# Mutating a nanobody against a Burkholderiales copper-binding protein

The target is a copper-binding protein from Burkholderiales, or possibly one domain of it: MTNGVVQAVDASEGVVTLKHGEIVNMQMPAMTMPFSVADKKALGAVKTGDNVRFRVEMVKNPPTVTRIEPAR

The starting nanobody, numbered sequentially along its chain, is: QVQLQESGGGLVQAGGSLTLSCAVSGLTRYVNVIGWFRQAPGKEREFVAAIDWKGGSTYYTDSVKGRFTISRDNAKNTVFLQMNSLKPEDTAVYYCAANLNIDYTDPSGQGIYFYWGQGTQVTVSS

This is the structural model for those sequences.
């Protein structure tokens, strides 16, 4: 799981924009980018400015947020 | 969900021309850059050209400058790579890729592209 800050949420399209540190399992450097979310309902629990923990996986060629939750 | 599909590859004689197309679909409003990369047999994938999705700025690796032109159809979600004066060393599988990174600084690094097409073969015979 990686830590990040929510920059934007588009619940209707199932997209969350995250400013995040390095995502080691994806060899993805620290950056800010939009991610598709596997379960759109998870976006109901997050909002812009939230600190979150999330996981990214390659689901058939796009990186996809497969888990996302508020960080404590 | 950004999807990329290349087309237009084939066999061409040295000195010839070929146009590759990259159809971009899905959540295209999040795309910032489309790039073309190529991989020859036994070599690592290398940057060829890129175009900013909104601003239209273009970027080329030195070996293709003056021969290749990248462009975008503003009415369609399609990027083209016009390849002129083709050489046998241009033989490779060509991939288009999308960069959705908001704060990128250099479009030539393949490590910032996380959405890739399946590739199209270009073969240039002598």
């Amino acid at each position: 799981m990686t830590n990040g800050v929510v920059q934007a949420v588009d619940a209707s399209e199932g997209v969350v924009t995250l400013k995040h540190g390095e995502i080691v399992n994806m060899q993805m450097p620290a950056m800010t980018m939009p991610f598709s979310v596997a379960d759109k309902k998870a976006l109901g629990a997050v909002k812009t400015g939230d600190n979150v923990r999330f996981r990214v996986e390659m689901v058939k060629n796009p990186p996809t947020v497969t888990r996302i939750e508020p960080a404590r | 969900q950004v999807q990329l599909q290349e087309s237009g590859g084939g066999l061409v004689q040295a000195g010839g021309s070929l146009t590759l197309s990259c159809a971009v679909s899905g959540l295209t409003r999040y795309v910032n850059v489309i790039g073309w990369f190529r991989q020859a047999p036994g070599k690592e994938r290398e940057f060829v050209a890129a175009i900013d999705w909104k601003g239209g700025s273009t970027y080329y690796t030195d070996s293709v400058k003056g021969r290749f032109t990248i462009s975008r159809d503003n009415a369609k979600n399609t990027v083209f790579l016009q390849m002129n004066s083709l050489k046998p060393e241009d033989t490779a599988v060509y991939y288009c890729a999308a960069n959705l990174n908001i704060d990128y600084t250099d479009p030539s690094g393949q490590g910032i592209y996380f959405y890739w097409g399946q590739g199209t073969q270009v073969t240039v015979s002598s």

All structures and effects on binding here are computed rather than measured.

## Aspartate 103 to asparagine, tyrosine 115 to valine

Is binding enhanced by these CDR3 mutations? No, it is predicted to diminish. In the starting nanobody, Tyr115 rests against target Pro62 and Pro63, while Asp103 only grazes the target. The mutant cannot be placed reliably, but aromatic rings suit proline surfaces, so losing the tyrosine may matter.

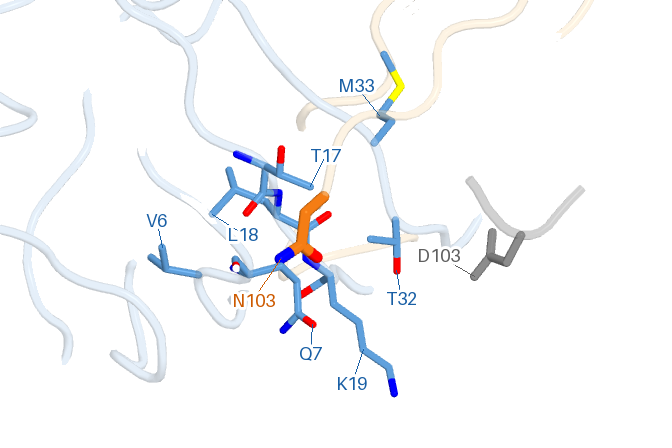
Aspartate 103 to asparagine, overlaid on the earlier pose near target Thr32 and Met33, with the old side chain gray, the new orange and target residues blue. Each close-up shows one of several predicted models, with close polar atoms joined by dashes; the text follows the consensus of the predictions, so the two can differ.

## Tyrosine 30 to histidine, leucine 100 to glutamine, isoleucine 102 to threonine, phenylalanine 114 to leucine

Do these mutations compromise recognition of the target? Yes, predicted recognition suffers badly. Beforehand, binder Tyr30 and Leu100 share target Pro34, Ile102 meets target Thr32, and Phe114 covers target Met28, Met31 and Pro63. No dependable pose emerges, perhaps because so much nonpolar surface goes at once.

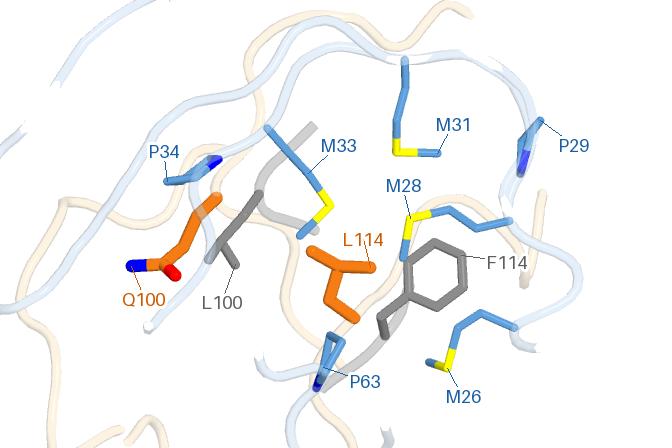
Phenylalanine 114 to leucine and leucine 100 to glutamine, overlaid on the earlier pose near target Met28, Pro34 and Pro63.

## Asparagine 32 to glutamate, glycine 111 to asparagine

What is this pair likely to do to binding? Likely enhance it, by the prediction. The contacts do not explain why: binder position 32 has no lasting partner before or after, and position 111 still just brushes target Pro29. Both mutations enter the running best.

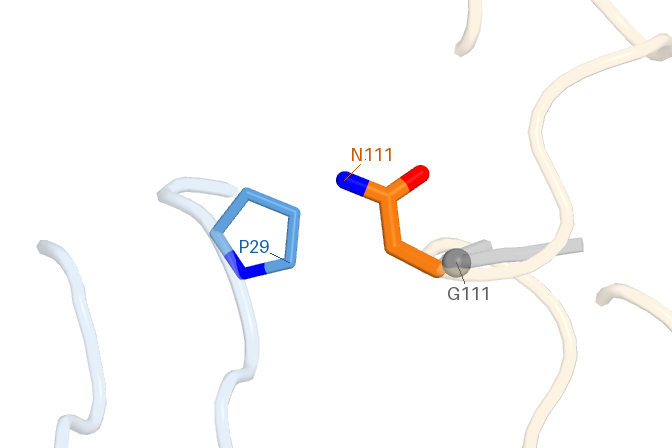
Glycine 111 to asparagine, beside target Pro29.

## Asparagine 101 to aspartate, isoleucine 112 to arginine

After these mutations, how well is the nanobody expected to bind? Probably better than before, and both are kept. Binder Asp101, like the asparagine, touches target Met31 and hydrogen-bonds to the backbone of target Thr32. Where binder Ile112 hardly reaches target Met31, Arg112 lies against it and target Pro29, and hydrogen-bonds to the backbone of target Ala30. Arginine's long stem and polar tip suit that stretch, though either mutation could supply the gain.

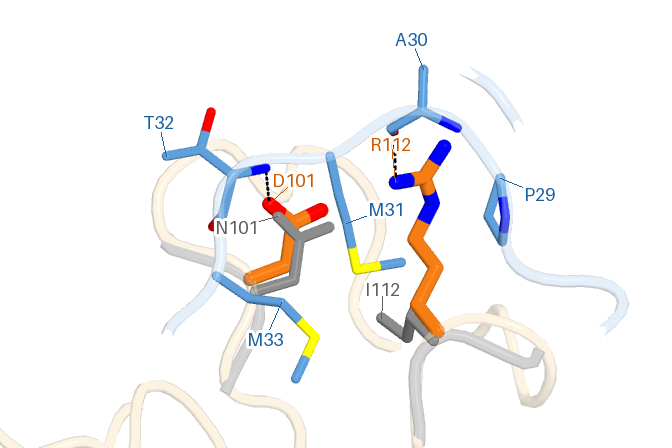
Asparagine 101 to aspartate and isoleucine 112 to arginine, along target Pro29 through Met33.

## Leucine 27 to isoleucine, phenylalanine 114 to aspartate

Is binding enhanced in this mutant? No, predicted binding falls sharply. Binder Leu27 only skims the target, whereas Phe114 sits against target Met28 and Pro63. The new pose is uncertain, but a carboxylate would be costly to bury among those nonpolar side chains.

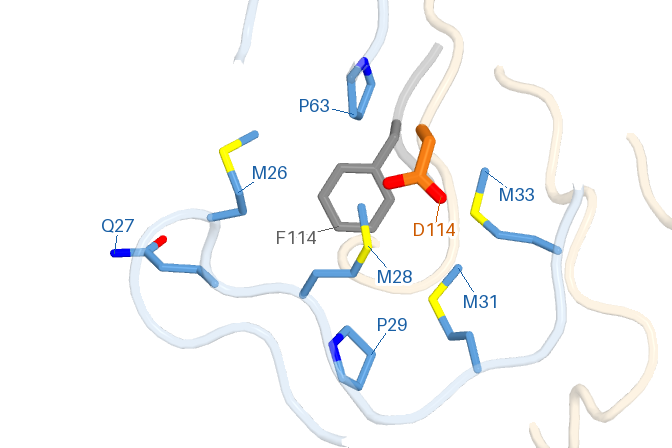
Phenylalanine 114 to aspartate, near target Met28, Met31 and Pro63.

## Aspartate 101 to histidine, isoleucine 102 to valine

Does this pair compromise recognition? Yes, severely, according to the prediction. Both binder positions retain their contacts, including hydrogen bonds to the backbone of target Thr32, and His101 adds packing there. Binder Asp103 loses its hydrogen bond to that threonine, but this hardly explains so large a drop.

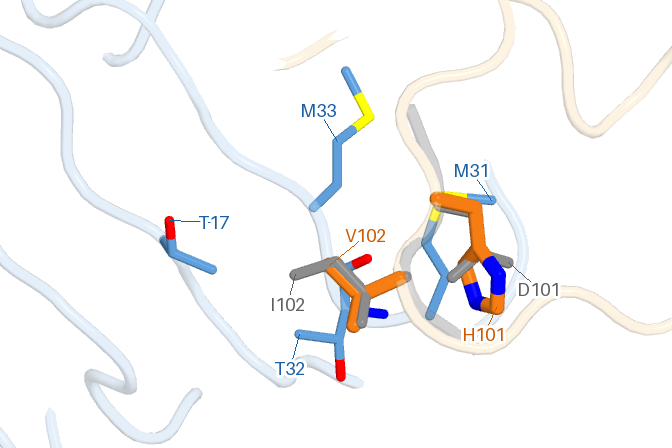
Aspartate 101 to histidine and isoleucine 102 to valine, near target Thr17, Met31 and Thr32.

## Leucine 100 to phenylalanine, aspartate 103 to glutamate

What are these larger side chains likely to do to binding? They are predicted to diminish it greatly. Binder Phe100 adds target Met33 to leucine's partner, target Pro34, and Glu103 keeps the hydrogen bond to target Thr32, while binder Arg112 loses target Met31. The extra bulk may unsettle the loop despite adding contact.

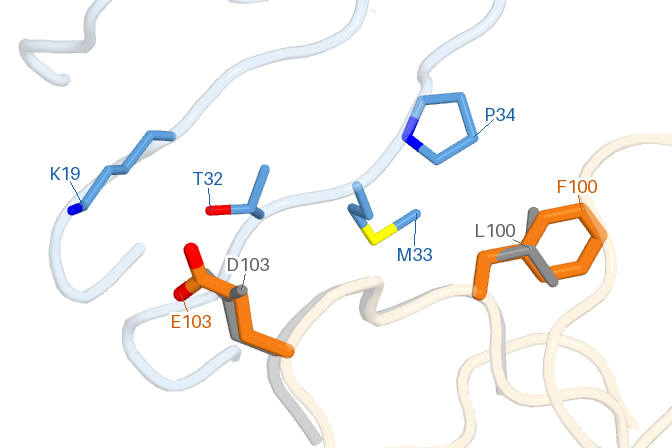
Leucine 100 to phenylalanine and aspartate 103 to glutamate, near target Thr32, Met33 and Pro34.

## Aspartate 101 to tyrosine, phenylalanine 114 to tyrosine

With two new tyrosines, how well is the nanobody expected to bind? Probably far less well, and its pose is unresolved. A ring at binder position 101 might crowd target Met31 and Thr32, while a hydroxyl at 114 might sit poorly against target Met28 and Pro63.

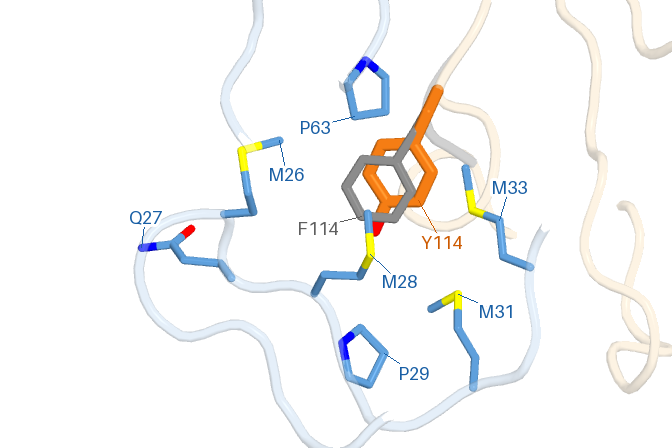
Phenylalanine 114 to tyrosine, near target Met28, Met31 and Pro63.

## Arginine 29 to asparagine, leucine 100 to phenylalanine

Is binding enhanced by this pair? No, it is predicted to weaken. Arg29, in the binder's CDR1, forms salt bridges with target Asp10 and Glu13, whereas the short, neutral asparagine finds no stable partner. Lost charge pairing is a reasonable explanation, though binder Phe100, again reaching target Met33, may contribute.

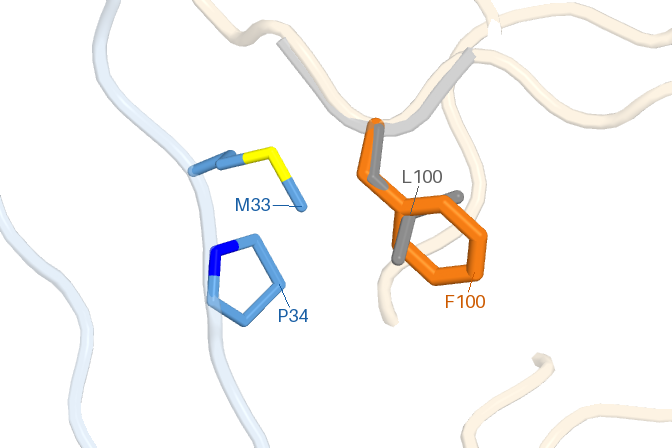
Leucine 100 to phenylalanine, beside target Met33 and Pro34.

## Tyrosine 30 to methionine, aspartate 101 to proline

Do these mutations compromise recognition? Yes, the predicted loss is large, with no trustworthy pose. Binder Tyr30 covers target Val15 and Pro34 and hydrogen-bonds to target Glu13 through a hydroxyl that methionine lacks. Proline may also distort CDR3 where it runs alongside target Thr32.

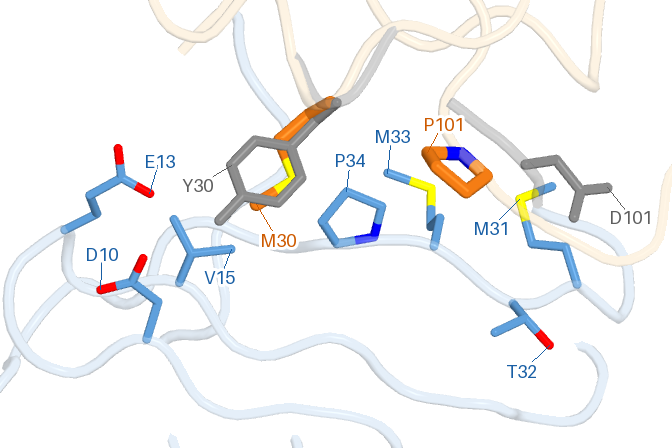
Tyrosine 30 to methionine and aspartate 101 to proline, overlaid on the earlier pose near target Glu13, Val15 and Thr32.

## Asparagine 111 to arginine, phenylalanine 114 to asparagine

What is this pair likely to do to binding? It is expected to reduce it steeply. Binder Asn111 is peripheral, while Phe114 lies on target Met28 and Pro63. The mutant's placement is unclear, but a small amide probably covers that greasy patch poorly.

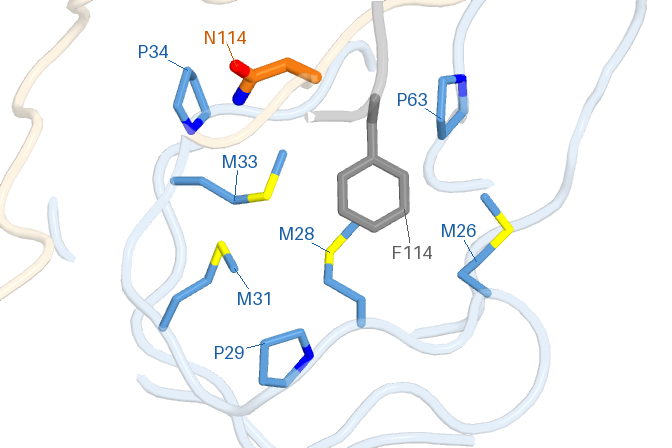
Phenylalanine 114 to asparagine, near target Met28 and Pro63.

## Tyrosine 30 to leucine, tyrosine 115 to glycine

After these mutations, how well is the nanobody predicted to bind? Probably less well. Binder Leu30 retains only target Pro34, Gly115 gives up target Pro62 and Pro63, and Arg29 loses its salt bridge to target Glu13. New packing by binder Asn111 and Phe114 apparently cannot compensate.

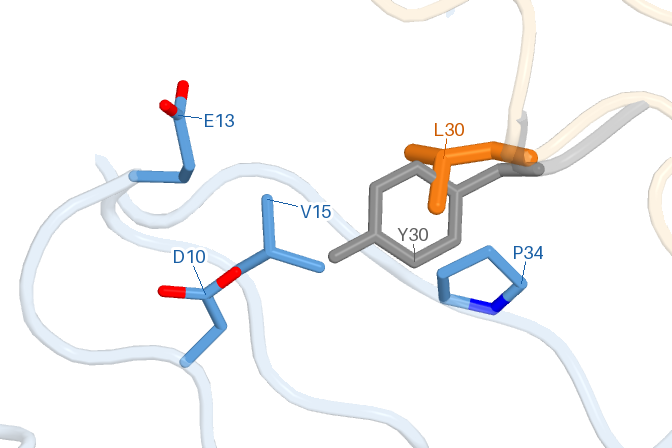
Tyrosine 30 to leucine, near target Glu13, Val15 and Pro34.

## Asparagine 99 to serine, isoleucine 102 to arginine, tyrosine 104 to isoleucine, glycine 109 to alanine

Is binding enhanced in this mutant? Yes, by the prediction, and all four mutations join the running best. Binder Arg102 keeps isoleucine's packing and backbone pairing with target Thr32, and its longer chain also reaches target Thr17. Binder Asp103 takes over Asp101's hydrogen bond to the backbone of target Thr32. The other three mutated positions have no persistent contact before or after, but may help shape the loop.

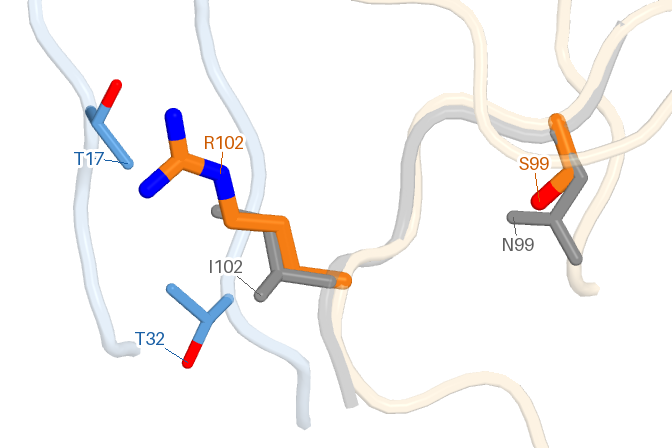
Isoleucine 102 to arginine and asparagine 99 to serine, with target Thr17 and Thr32.

## Leucine 27 to alanine, leucine 100 to methionine

Does this pair compromise recognition? Yes, modelled recognition declines. Binder Ala27 loses leucine's glancing contacts with target Glu13, Val15 and Ser36, while Met100 stays on target Pro34. Such small differences leave the cause unclear.

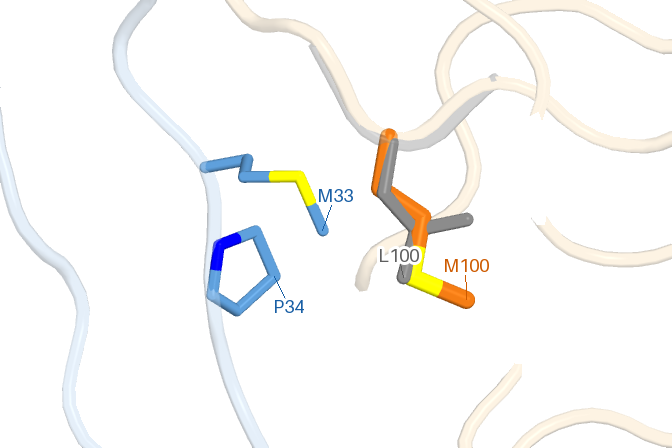
Leucine 100 to methionine, beside target Met33 and Pro34.

## Tyrosine 30 to leucine, aspartate 101 to glutamate

What are these mutations likely to do to predicted binding? Likely nothing, and neither is kept. Binder Leu30 drops the hydrogen bond to target Glu13 but still covers target Val15 and Pro34, and Glu101 remains on target Met31. Binder Asp103 also loses its hydrogen bonds to target Thr32, so these polar links seem dispensable here.

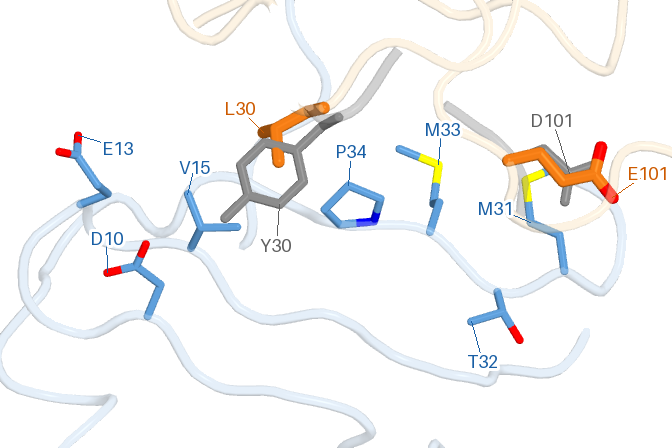
Tyrosine 30 to leucine and aspartate 101 to glutamate, near target Val15, Met31 and Pro34.

## Aspartate 103 to proline, arginine 112 to serine

After this pair, how well is the nanobody expected to bind? Probably much less well. Binder Pro103 gives up the hydrogen bonds to target Thr32, and the short Ser112 reaches neither target Pro29 nor Ala30. Binder Arg102 also stops packing against target Thr32, suggesting that CDR3 loosens along this whole stretch.

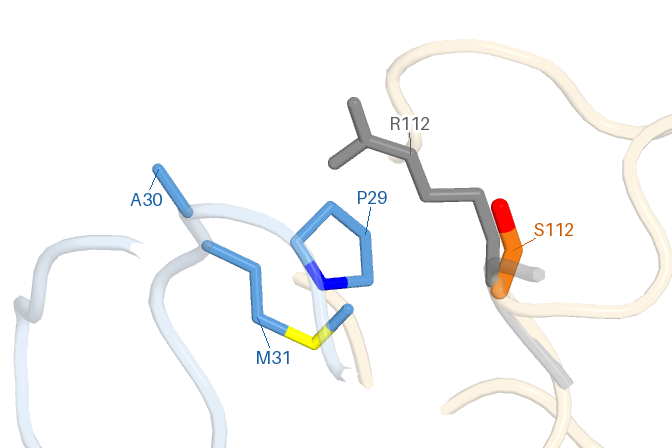
Arginine 112 to serine, near target Pro29, Ala30 and Met31.

## Leucine 100 to isoleucine, tyrosine 115 to arginine

Is binding enhanced by these mutations? No, computed binding drops heavily, and no reliable pose is found. Isoleucine branches nearer the backbone and may fit target Pro34 less well, while flexible, charged arginine probably cannot match a ring against target Pro62 and Pro63.

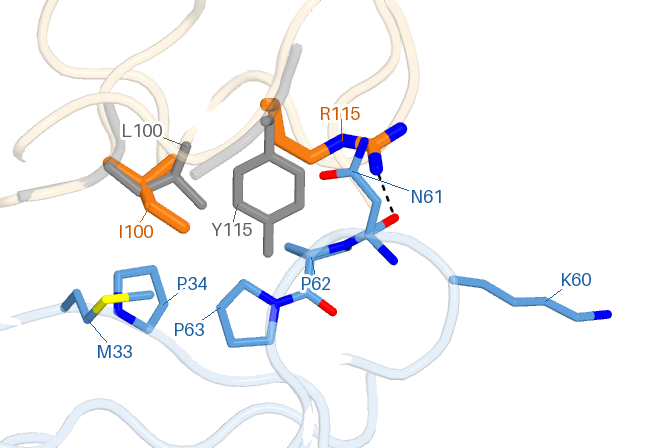
Tyrosine 115 to arginine and leucine 100 to isoleucine, near target Pro34, Pro62 and Pro63.

## Aspartate 101 to asparagine, aspartate 103 to tyrosine

Does this pair compromise recognition? Yes, greatly, in the prediction. Binder Asn101 stays on target Met31, but Tyr103 merely grazes target Thr32 instead of hydrogen-bonding, and binder Arg112 loses its bond to target Ala30. The added bulk or the missing negative charges may reshape CDR3.

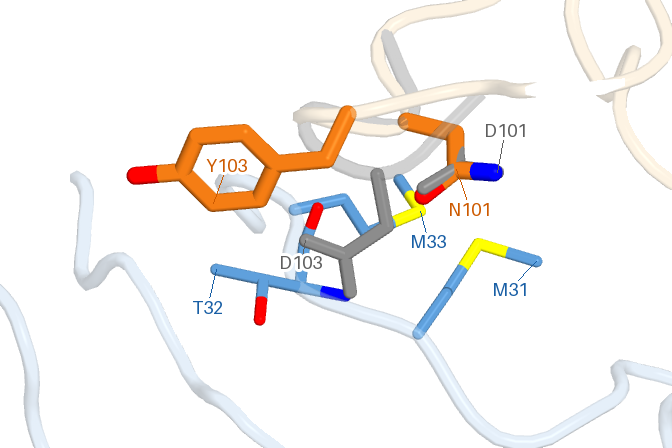
Aspartate 101 to asparagine and aspartate 103 to tyrosine, near target Met31 and Thr32.

## Leucine 100 to methionine, tyrosine 115 to aspartate

What are these mutations likely to do to binding? They are predicted to weaken it drastically. Binder Met100 keeps target Pro34, but Asp115 touches only target Pro62, losing Pro63. A short carboxylate seems a poor substitute for a ring spanning both prolines, though the methionine may contribute.

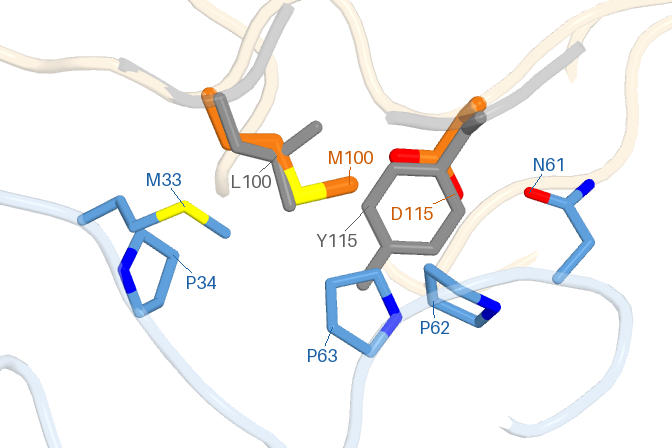
Tyrosine 115 to aspartate and leucine 100 to methionine, near target Pro34, Pro62 and Pro63.

## What this target wants from a binder

The overall best, predicted to bind far better than the start and in a confident pose, is: QVQLQESGGGLVQAGGSLTLSCAVSGLTRYVEVIGWFRQAPGKEREFVAAIDWKGGSTYYTDSVKGRFTISRDNAKNTVFLQMNSLKPEDTAVYYCAASLDRDITDPSAQNRYFYWGQGTQVTVSS

Its new residues are Glu32, Ser99, Asp101, Arg102, Ile104, Ala109, Asn111 and Arg112.

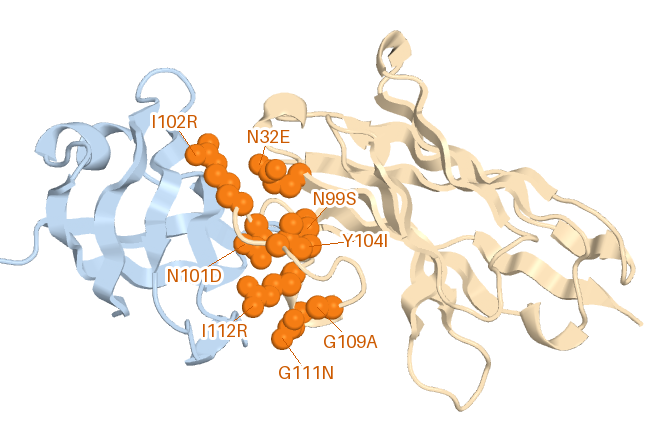
The final complex, with the target pale blue, the binder pale orange and the mutated side chains as orange spheres.

The predictions favor nonpolar cover for the target's methionines and prolines: binder Phe114 on target Met28 and Pro63, Tyr115 across target Pro62 and Pro63, and Leu100 on target Pro34. In CDR1, they favor a positive Arg29 facing target Asp10 and Glu13, and tyrosine, or perhaps leucine, at position 30 over target Val15 and Pro34.

Along target Pro29 through Thr32, they favor backbone pairing from binder position 102, long arginines at 102 and 112, an acidic residue at 101 and a compact aspartate at 103.

Because every mutant combines changes, each preference is an inference. The predictions most consistently discourage replacing binder Leu100, Asp103, Phe114 or Tyr115, even with similar residues, or putting a ring at position 101.